# Substitutions in a nanobody against a nitrogenase-associated protein

The target is a nitrogenase-associated protein from Alphaproteobacteria: MTEVIFYGLSGCTANAKQKLQLQAAGHTLVERDLAVEPLTAETLRPFFEDRPVEDWFNRRAAAVKTGAVKPDELDEESALAALLADRDLIRRPLLQVGADRKAGFDPNTLHAWIGLTASGESCDDKHSRGTCDHGHHHFPKQG

The starting nanobody, numbered sequentially along its chain: DVQLVESGGGLVQPGGSLRLSCAASESIAGVFLLAWYRQGPGEQRELVAVILTNGGTEYADSVKGRFTISRDNAKNMVYLLMSNLRPEDTAVYYCNRLSKPPWGQGTQVTVSS

Folding the sequences together gives this model.
């Protein structure tokens, strides 16, 4: 049993499904609203670990999809400022367990880290339909 | 490249206000991120405020609630309204995009009694 601090956006159906998956795996959630959370560059940065700046962004955000923002052209300071200025740009959810912080919902990574399947199941035991969906955090975000 | 020219600085007493202006040589309507930076005496340049094309803003903690960034795409202008100024706000202020050269000459703000 693990307490997971889950930072998501209200009304995001992907986040709703992801919370259910974490609860089904036996975790307790503390939910935070990414839109209003008092994040700073210093508190946000650790969630991205050693990933390149372009991986910090929600690829489904309109500005990213249209090329209005080109994450690979941003330095770290500018990227954090942009993410804080428009919280929809942040790769979500943000997850915290104790001192560990991660961004995004990658089922394989989360399973290895804290476990993600329903009691006694793994991704290999998924409903035999190939539904271990790596795209849970890639739900479309239209205007 | 877009040239950005800062103006509006000056000497002001603590608690006072100033509005900085940043005039662009070309259209800024498609510029995703515009920002104000500042560099105090003997310090490194720091980000003060950003504004995105969609109007989203973010501020350094030290200026939140006191400074307001805005952009007027029709006039190719970026503004920084500074209120309740403190001695630690004394710096050369720069307008730029993406923290990249070239930097303008900046505009000096001095807060002193």

All structures and binding effects here come from computation rather than experiment.

## Leu52Ile+Gly56Ile

Problem: In the binder's CDR2 loop, Leu52 rests on target Ala82 and Ala85, and Gly56 grazes Ala85. Might isoleucine at both positions be expected to weaken binding?

Solution: Yes, much poorer binding is expected, and the starting design remains the running best. No reliable complex emerges, but glycine may allow a closeness or backbone shape that isoleucine cannot.

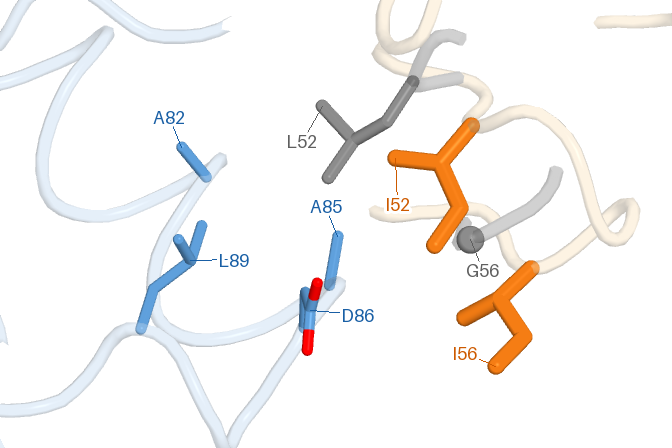
Leu52Ile+Gly56Ile near target Ala82 and Ala85, with old side chains gray, new ones orange and target residues blue. In every panel, a dashed line is a polar contact in that particular model; the text follows the consensus of the predictions, so the two can differ.

## Gly56Leu+Glu58Leu

Problem: In CDR2, Gly56 skims target Ala85, while Glu58 lies against Leu84 and Ala85. Are two leucines likely to make the binder stickier?

Solution: No, it is predicted to be far less sticky, with no dependable placement. Leucine seems suited to those nonpolar neighbours, so the difficulty may be shape.

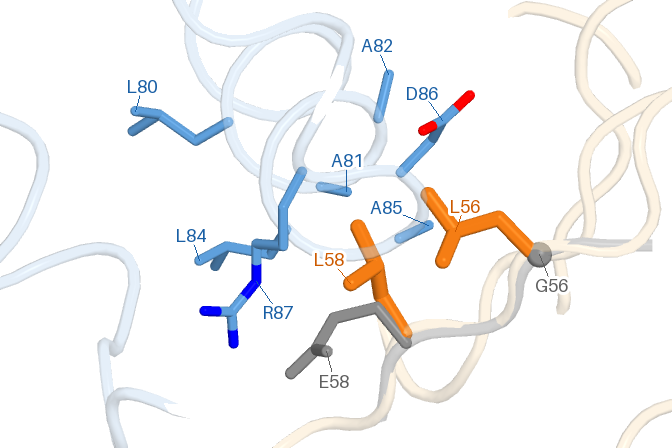
Gly56Leu+Glu58Leu overlaid on the earlier pose, beside target Leu84 and Ala85.

## Asn54Leu+Lys100Arg

Problem: Asn54 in CDR2 hydrogen-bonds to target Asp86, and Lys100 in CDR3 brushes target Glu73. Would leucine and arginine here be worth keeping?

Solution: No, computed binding declines sharply. The new contacts are uncertain, but leucine's side chain cannot hydrogen-bond to Asp86, a plausible cost.

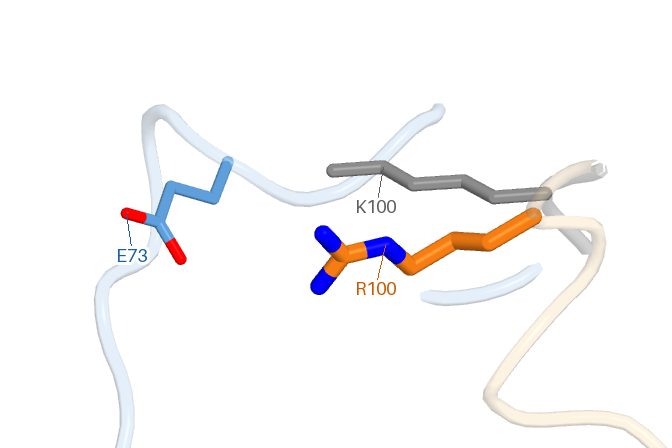
Lys100Arg superimposed on the earlier pose, near target Glu73.

## Phe32Tyr+Leu52Lys

Problem: Phe32 in CDR1 sits against target Ala68, Val69 and Ala82; binder Leu52 covers Ala82 and Ala85. Consider tyrosine and lysine: worth it?

Solution: Probably not; binding is predicted to fall steeply. The mutant finds no convincing fit, perhaps because a hydroxyl and a charge are costly to bury against nonpolar residues.

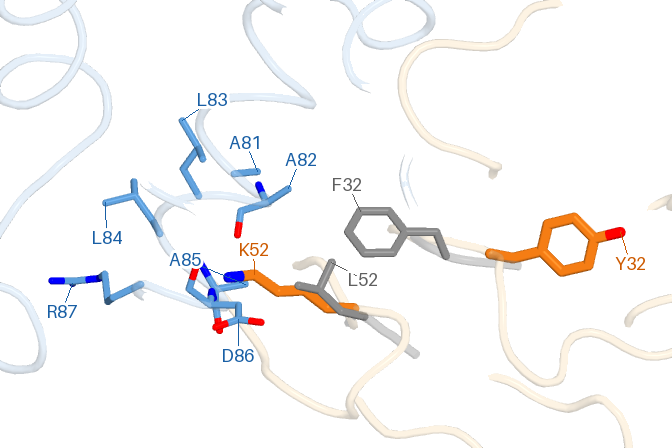
Phe32Tyr+Leu52Lys placed on the earlier pose, by target Ala82 and Ala85.

## Leu52Ile+Gly56Thr

Problem: Binder Leu52 meets target Ala82 and Ala85, and Gly56 just reaches Ala85. Does pairing isoleucine with threonine favour binding or disfavour it?

Solution: The prediction strongly disfavours it and leaves the geometry unresolved. Threonine branches beside the backbone and may be too bulky for position 56, though neither substitution is tested alone.

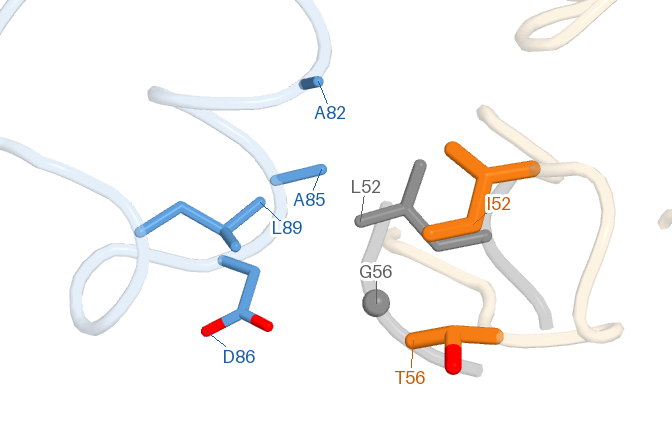
Leu52Ile+Gly56Thr with target Ala82, Ala85 and Asp86.

## Thr57His+Glu58Gly

Problem: In CDR2, Thr57 lightly touches target Ala85, and Glu58 leans on Leu84 and Ala85. With histidine and glycine, is binding tightened or loosened?

Solution: Greatly loosened, as modelled. There is no trustworthy structure to inspect, but glycine presumably gives up the surface that covers Leu84.

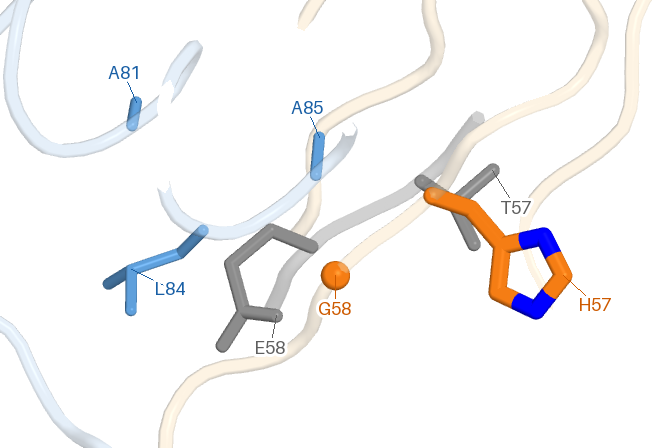
Thr57His+Glu58Gly facing target Ala81, Leu84 and Ala85.

## Phe32Ile+Val50Lys

Problem: Binder Phe32 contacts target Ala68, Val69 and Ala82, while Val50 in CDR2 rests on Ala81. Might this mutant bind more poorly?

Solution: Yes, far poorer binding is expected. Its placement is unsettled; losing the broad ring, pressing a charge against Ala81, or both could be responsible.

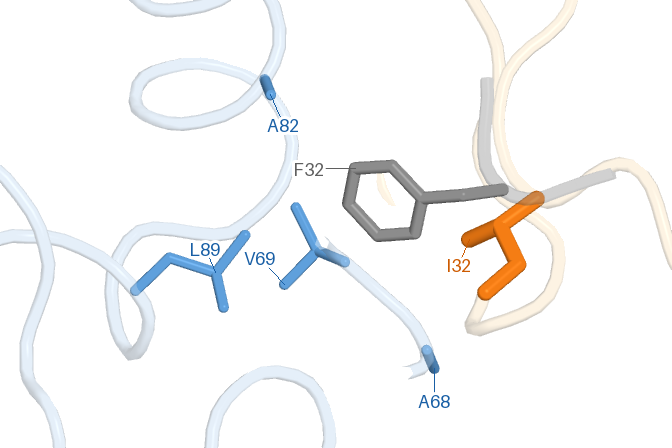
Phe32Ile overlaid on the earlier pose, among target Ala68, Val69 and Ala82.

## Leu33Val+Glu58Asp

Problem: Leu33 in CDR1 grazes target Ser78 and Ala82, and binder Glu58 meets Leu84 and Ala85. Are shorter side chains of similar chemistry likely to be stickier?

Solution: No, the computed result is much less sticky, without a clear binding mode. Each side chain loses a carbon, which suggests that reach matters.

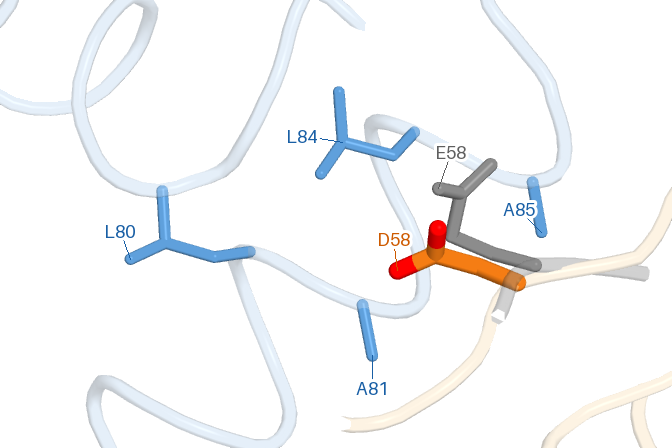
Glu58Asp beside target Ala81, Leu84 and Ala85.

## Ser99Asn+Lys100Arg

Problem: In CDR3, Ser99 skims target Asp75, Glu77 and Ser78, and Lys100 brushes Glu73. If asparagine and arginine were adopted, would they earn their place?

Solution: No, predicted binding declines heavily. Both look reasonable beside acidic residues, and without a reliable complex the loss goes unexplained.

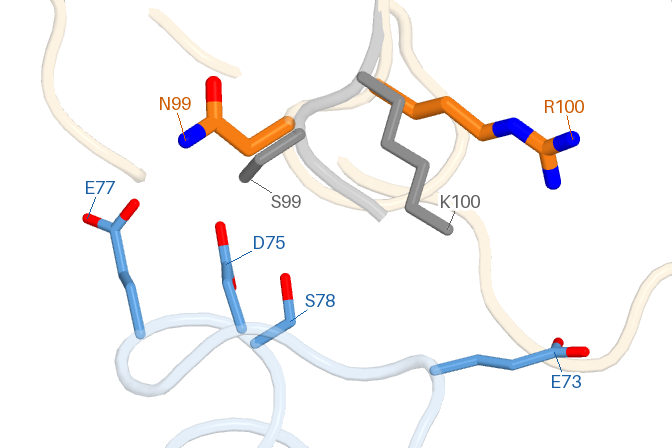
Ser99Asn+Lys100Arg set on the earlier pose, near target Glu73, Asp75 and Ser78.

## Thr53Phe+Glu58Tyr

Problem: In CDR2, Thr53 has no lasting target contact, while Glu58 lies on target Leu84 and Ala85. Are two aromatic rings worth trying?

Solution: Probably, yes. A gain in binding is predicted, and this mutant becomes the running best. Phe53 reaches target Ala63, and Tyr58 adds Ala81 to the old contacts. The rings plausibly cover more nonpolar surface, though their contributions cannot be separated.

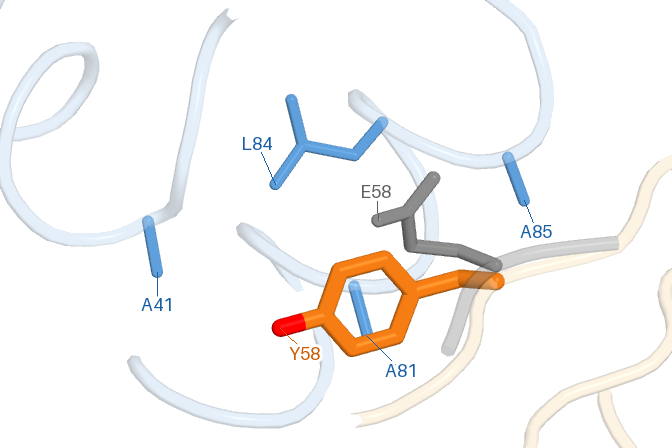
Glu58Tyr with target Ala81, Leu84 and Ala85.

## Thr57Asp+Tyr58Val

Problem: Binder Thr57 just reaches target Ala85, and Tyr58 spans Ala81, Leu84 and Ala85. Do aspartate and valine favour binding or disfavour it?

Solution: They markedly disfavour it in the calculation. Both keep the same partners, and hydrogen bonds even appear from the binder's Leu47 backbone to target Glu77 and from binder Ser99 to target Ser78. The contacts therefore do not explain the loss; valine's smaller surface or aspartate's charge might.

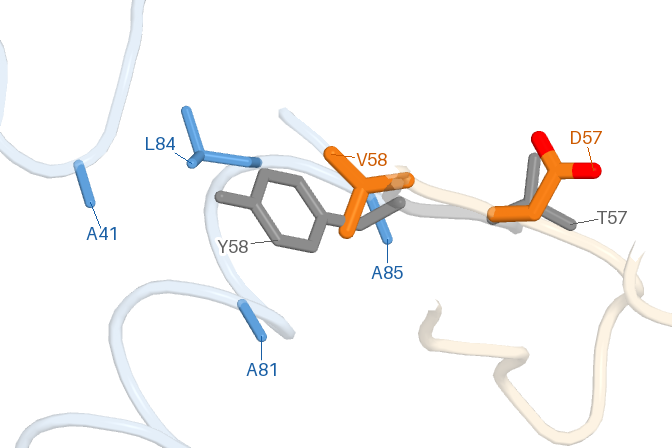
Thr57Asp+Tyr58Val near target Ala81, Leu84 and Ala85.

## Leu33Gln+Gly56Glu

Problem: Binder Leu33 lightly touches target Ser78 and Ala82, as Gly56 does Ala85. Do glutamine and glutamate tighten binding or loosen it?

Solution: They are predicted to loosen it greatly, leaving no settled arrangement. Polar groups may suit these alanines poorly, and target Asp86 could repel the glutamate.

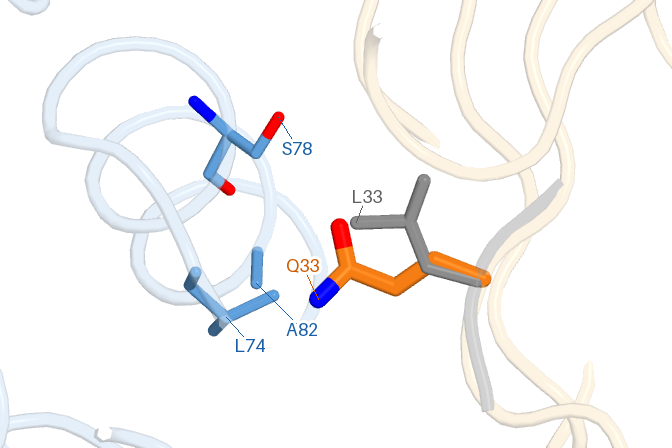
Leu33Gln superimposed on the earlier pose, by target Leu74, Ser78 and Ala82.

## Leu52Lys+Tyr58Met

Problem: Binder Leu52 rests on target Ala82 and Ala85, and Tyr58 on Ala81, Leu84 and Ala85. Should we expect poorer binding from lysine and methionine?

Solution: Yes, far poorer binding is expected, with no credible fit. Lysine again brings charge to a nonpolar spot, and flexible methionine may not replace a flat ring.

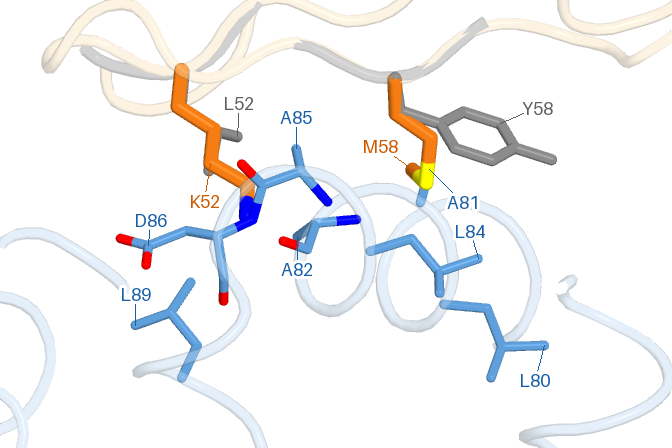
Leu52Lys+Tyr58Met overlaid on the earlier pose, along target Ala81, Ala82, Leu84 and Ala85.

## Gly30Asn+Ser99Pro

Problem: Gly30 in CDR1 makes no consistent target contact, and binder Ser99 grazes target Asp75 and Ser78. Are asparagine and proline likely to make the binder stickier?

Solution: Yes, it is predicted to be stickier, and both substitutions join the running best. Pro99 settles against Asp75 and Ser78, while Asn30 finds no steady partner. Proline may help by filling space and stiffening CDR3, but an indirect effect of Asn30 remains possible.

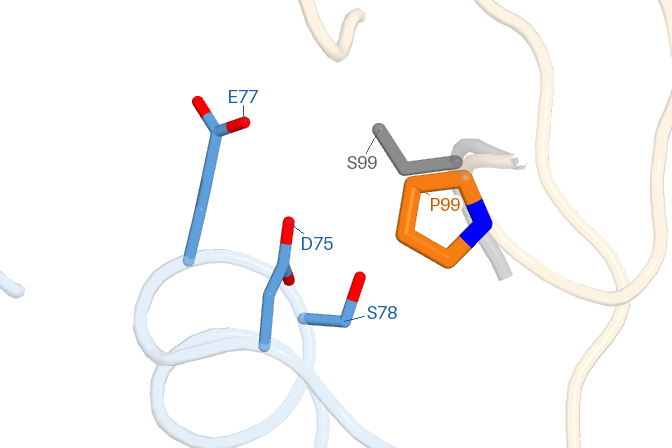
Ser99Pro beside target Asp75, Glu77 and Ser78.

## Val50Met+Gly56Ala

Problem: Binder Val50 sits on target Ala81, and Gly56 skims Ala85. Would methionine and alanine be worth keeping?

Solution: No, modelled binding declines steeply. Yet Met50 contacts target Ser78, Ala81 and Ala82, and Ala56 meets Ala85 and Asp86. Extra contact may mean crowding where the surfaces already lie close.

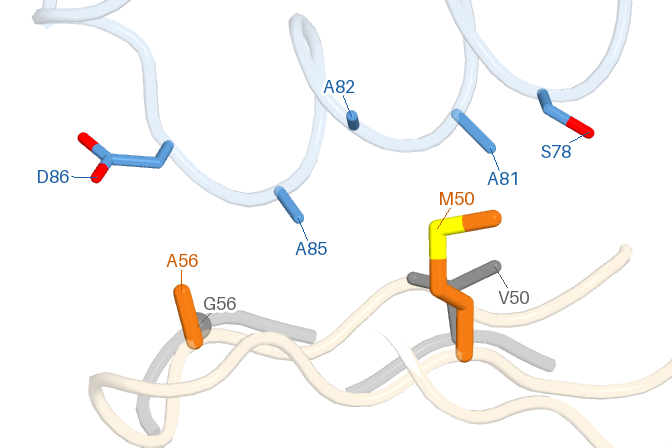
Val50Met+Gly56Ala with target Ser78, Ala81, Ala85 and Asp86.

## Phe32Met+Asn54Leu

Problem: Binder Phe32 now nestles among target Ala68, Val69, Ala82 and Leu89, and Asn54 hydrogen-bonds to Asp86. Suppose we try methionine and leucine: worth it?

Solution: Probably not; a large fall in binding is predicted. Met32 touches target Ala63, Ala68 and Val69 but leaves Ala82 and Leu89, and Leu54 has no stable contact. Binder Leu52 also loses Ala82, and Phe53 loses Ala63, suggesting that one or both original residues help seat their neighbours.

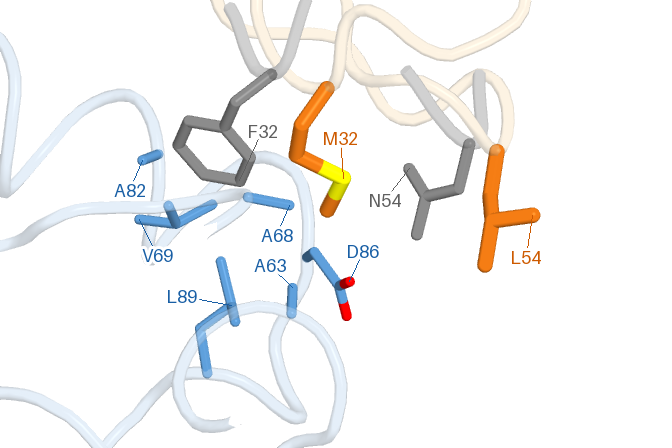
Phe32Met+Asn54Leu among target Ala63, Ala68, Val69 and Asp86.

## Leu52Trp+Gly56Met

Problem: Binder Leu52 now lies against target Ala82, Ala85 and Asp86, with Gly56 brushing Ala85. Do tryptophan and methionine favour binding or disfavour it?

Solution: They strongly disfavour predicted binding. No dependable complex results, possibly because the added bulk holds CDR2 off the target helix.

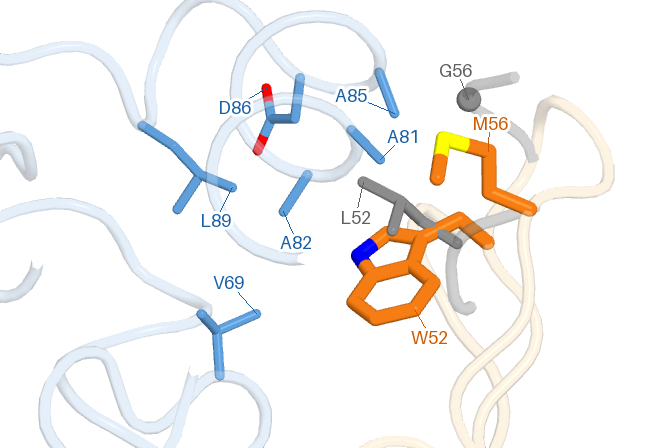
Leu52Trp+Gly56Met near target Ala82, Ala85 and Asp86.

## Leu52Ile+Leu98Gly

Problem: Binder Leu52 contacts target Ala82, Ala85 and Asp86, and Leu98 in CDR3 grazes Glu73 and Leu74. With isoleucine and glycine, is binding tightened or loosened?

Solution: Tightened, by the look of the prediction, so this becomes the running best. Ile52 keeps Ala82 and Ala85, and Gly98 only skims Glu73. Binder Pro99 gains target Leu74, and Lys100 hydrogen-bonds to the backbone of target Asp72, so glycine may let CDR3 settle closer. Ile52 is at least tolerated here, which casts suspicion on the Gly56 substitutions that accompany it earlier.

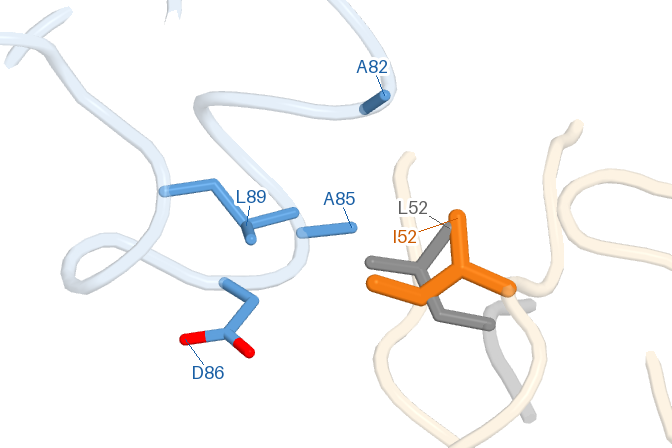
Leu52Ile beside target Ala82, Ala85 and Asp86.

## What the target asks of a binder

The best design overall carries Gly30Asn+Leu52Ile+Thr53Phe+Glu58Tyr+Leu98Gly+Ser99Pro. It is predicted to bind far better than the start, through a confidently modelled interface.

Its sequence: DVQLVESGGGLVQPGGSLRLSCAASESIANVFLLAWYRQGPGEQRELVAVIIFNGGTYYADSVKGRFTISRDNAKNMVYLLMSNLRPEDTAVYYCNRGPKPPWGQGTQVTVSS

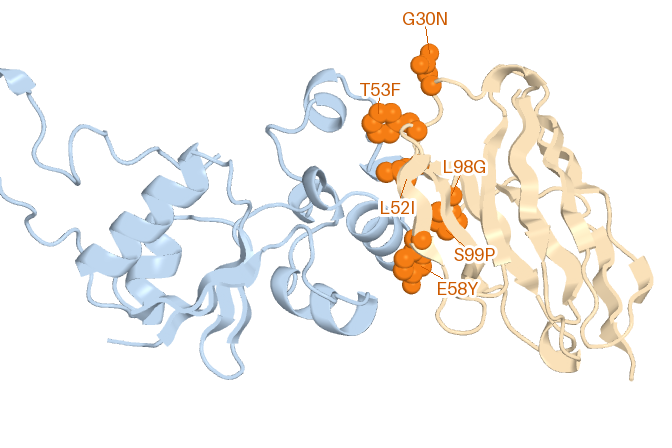
The whole final complex, with the target pale blue, the binder pale orange and side chains that differ from the start as orange spheres.

The predictions favour close nonpolar cover of the target's alanine-rich surface. Aromatic binder residues supply breadth: Phe32 on target Ala68, Val69, Ala82 and Leu89, Phe53 on Ala63, and Tyr58 on Ala81 and Leu84. Modest aliphatic side chains fit between them, with Val50 on Ala81 and Ile52 on Ala82 and Ala85.

The target's acidic residues take polar partners: binder Asn54 hydrogen-bonds to Asp86, Arg97 forms a salt bridge with Glu73, and Lys100 reaches the Asp72 backbone. Binder Pro99, following Gly98, rests on target Leu74 and Asp75, and framework Leu47 on Glu77.

Because substitutions come in pairs, individual blame is an inference. Still, the predictions favour keeping binder Gly56, Phe32 and Asn54, and avoiding lysine or extra bulk at positions 50 and 52 and short side chains at 58.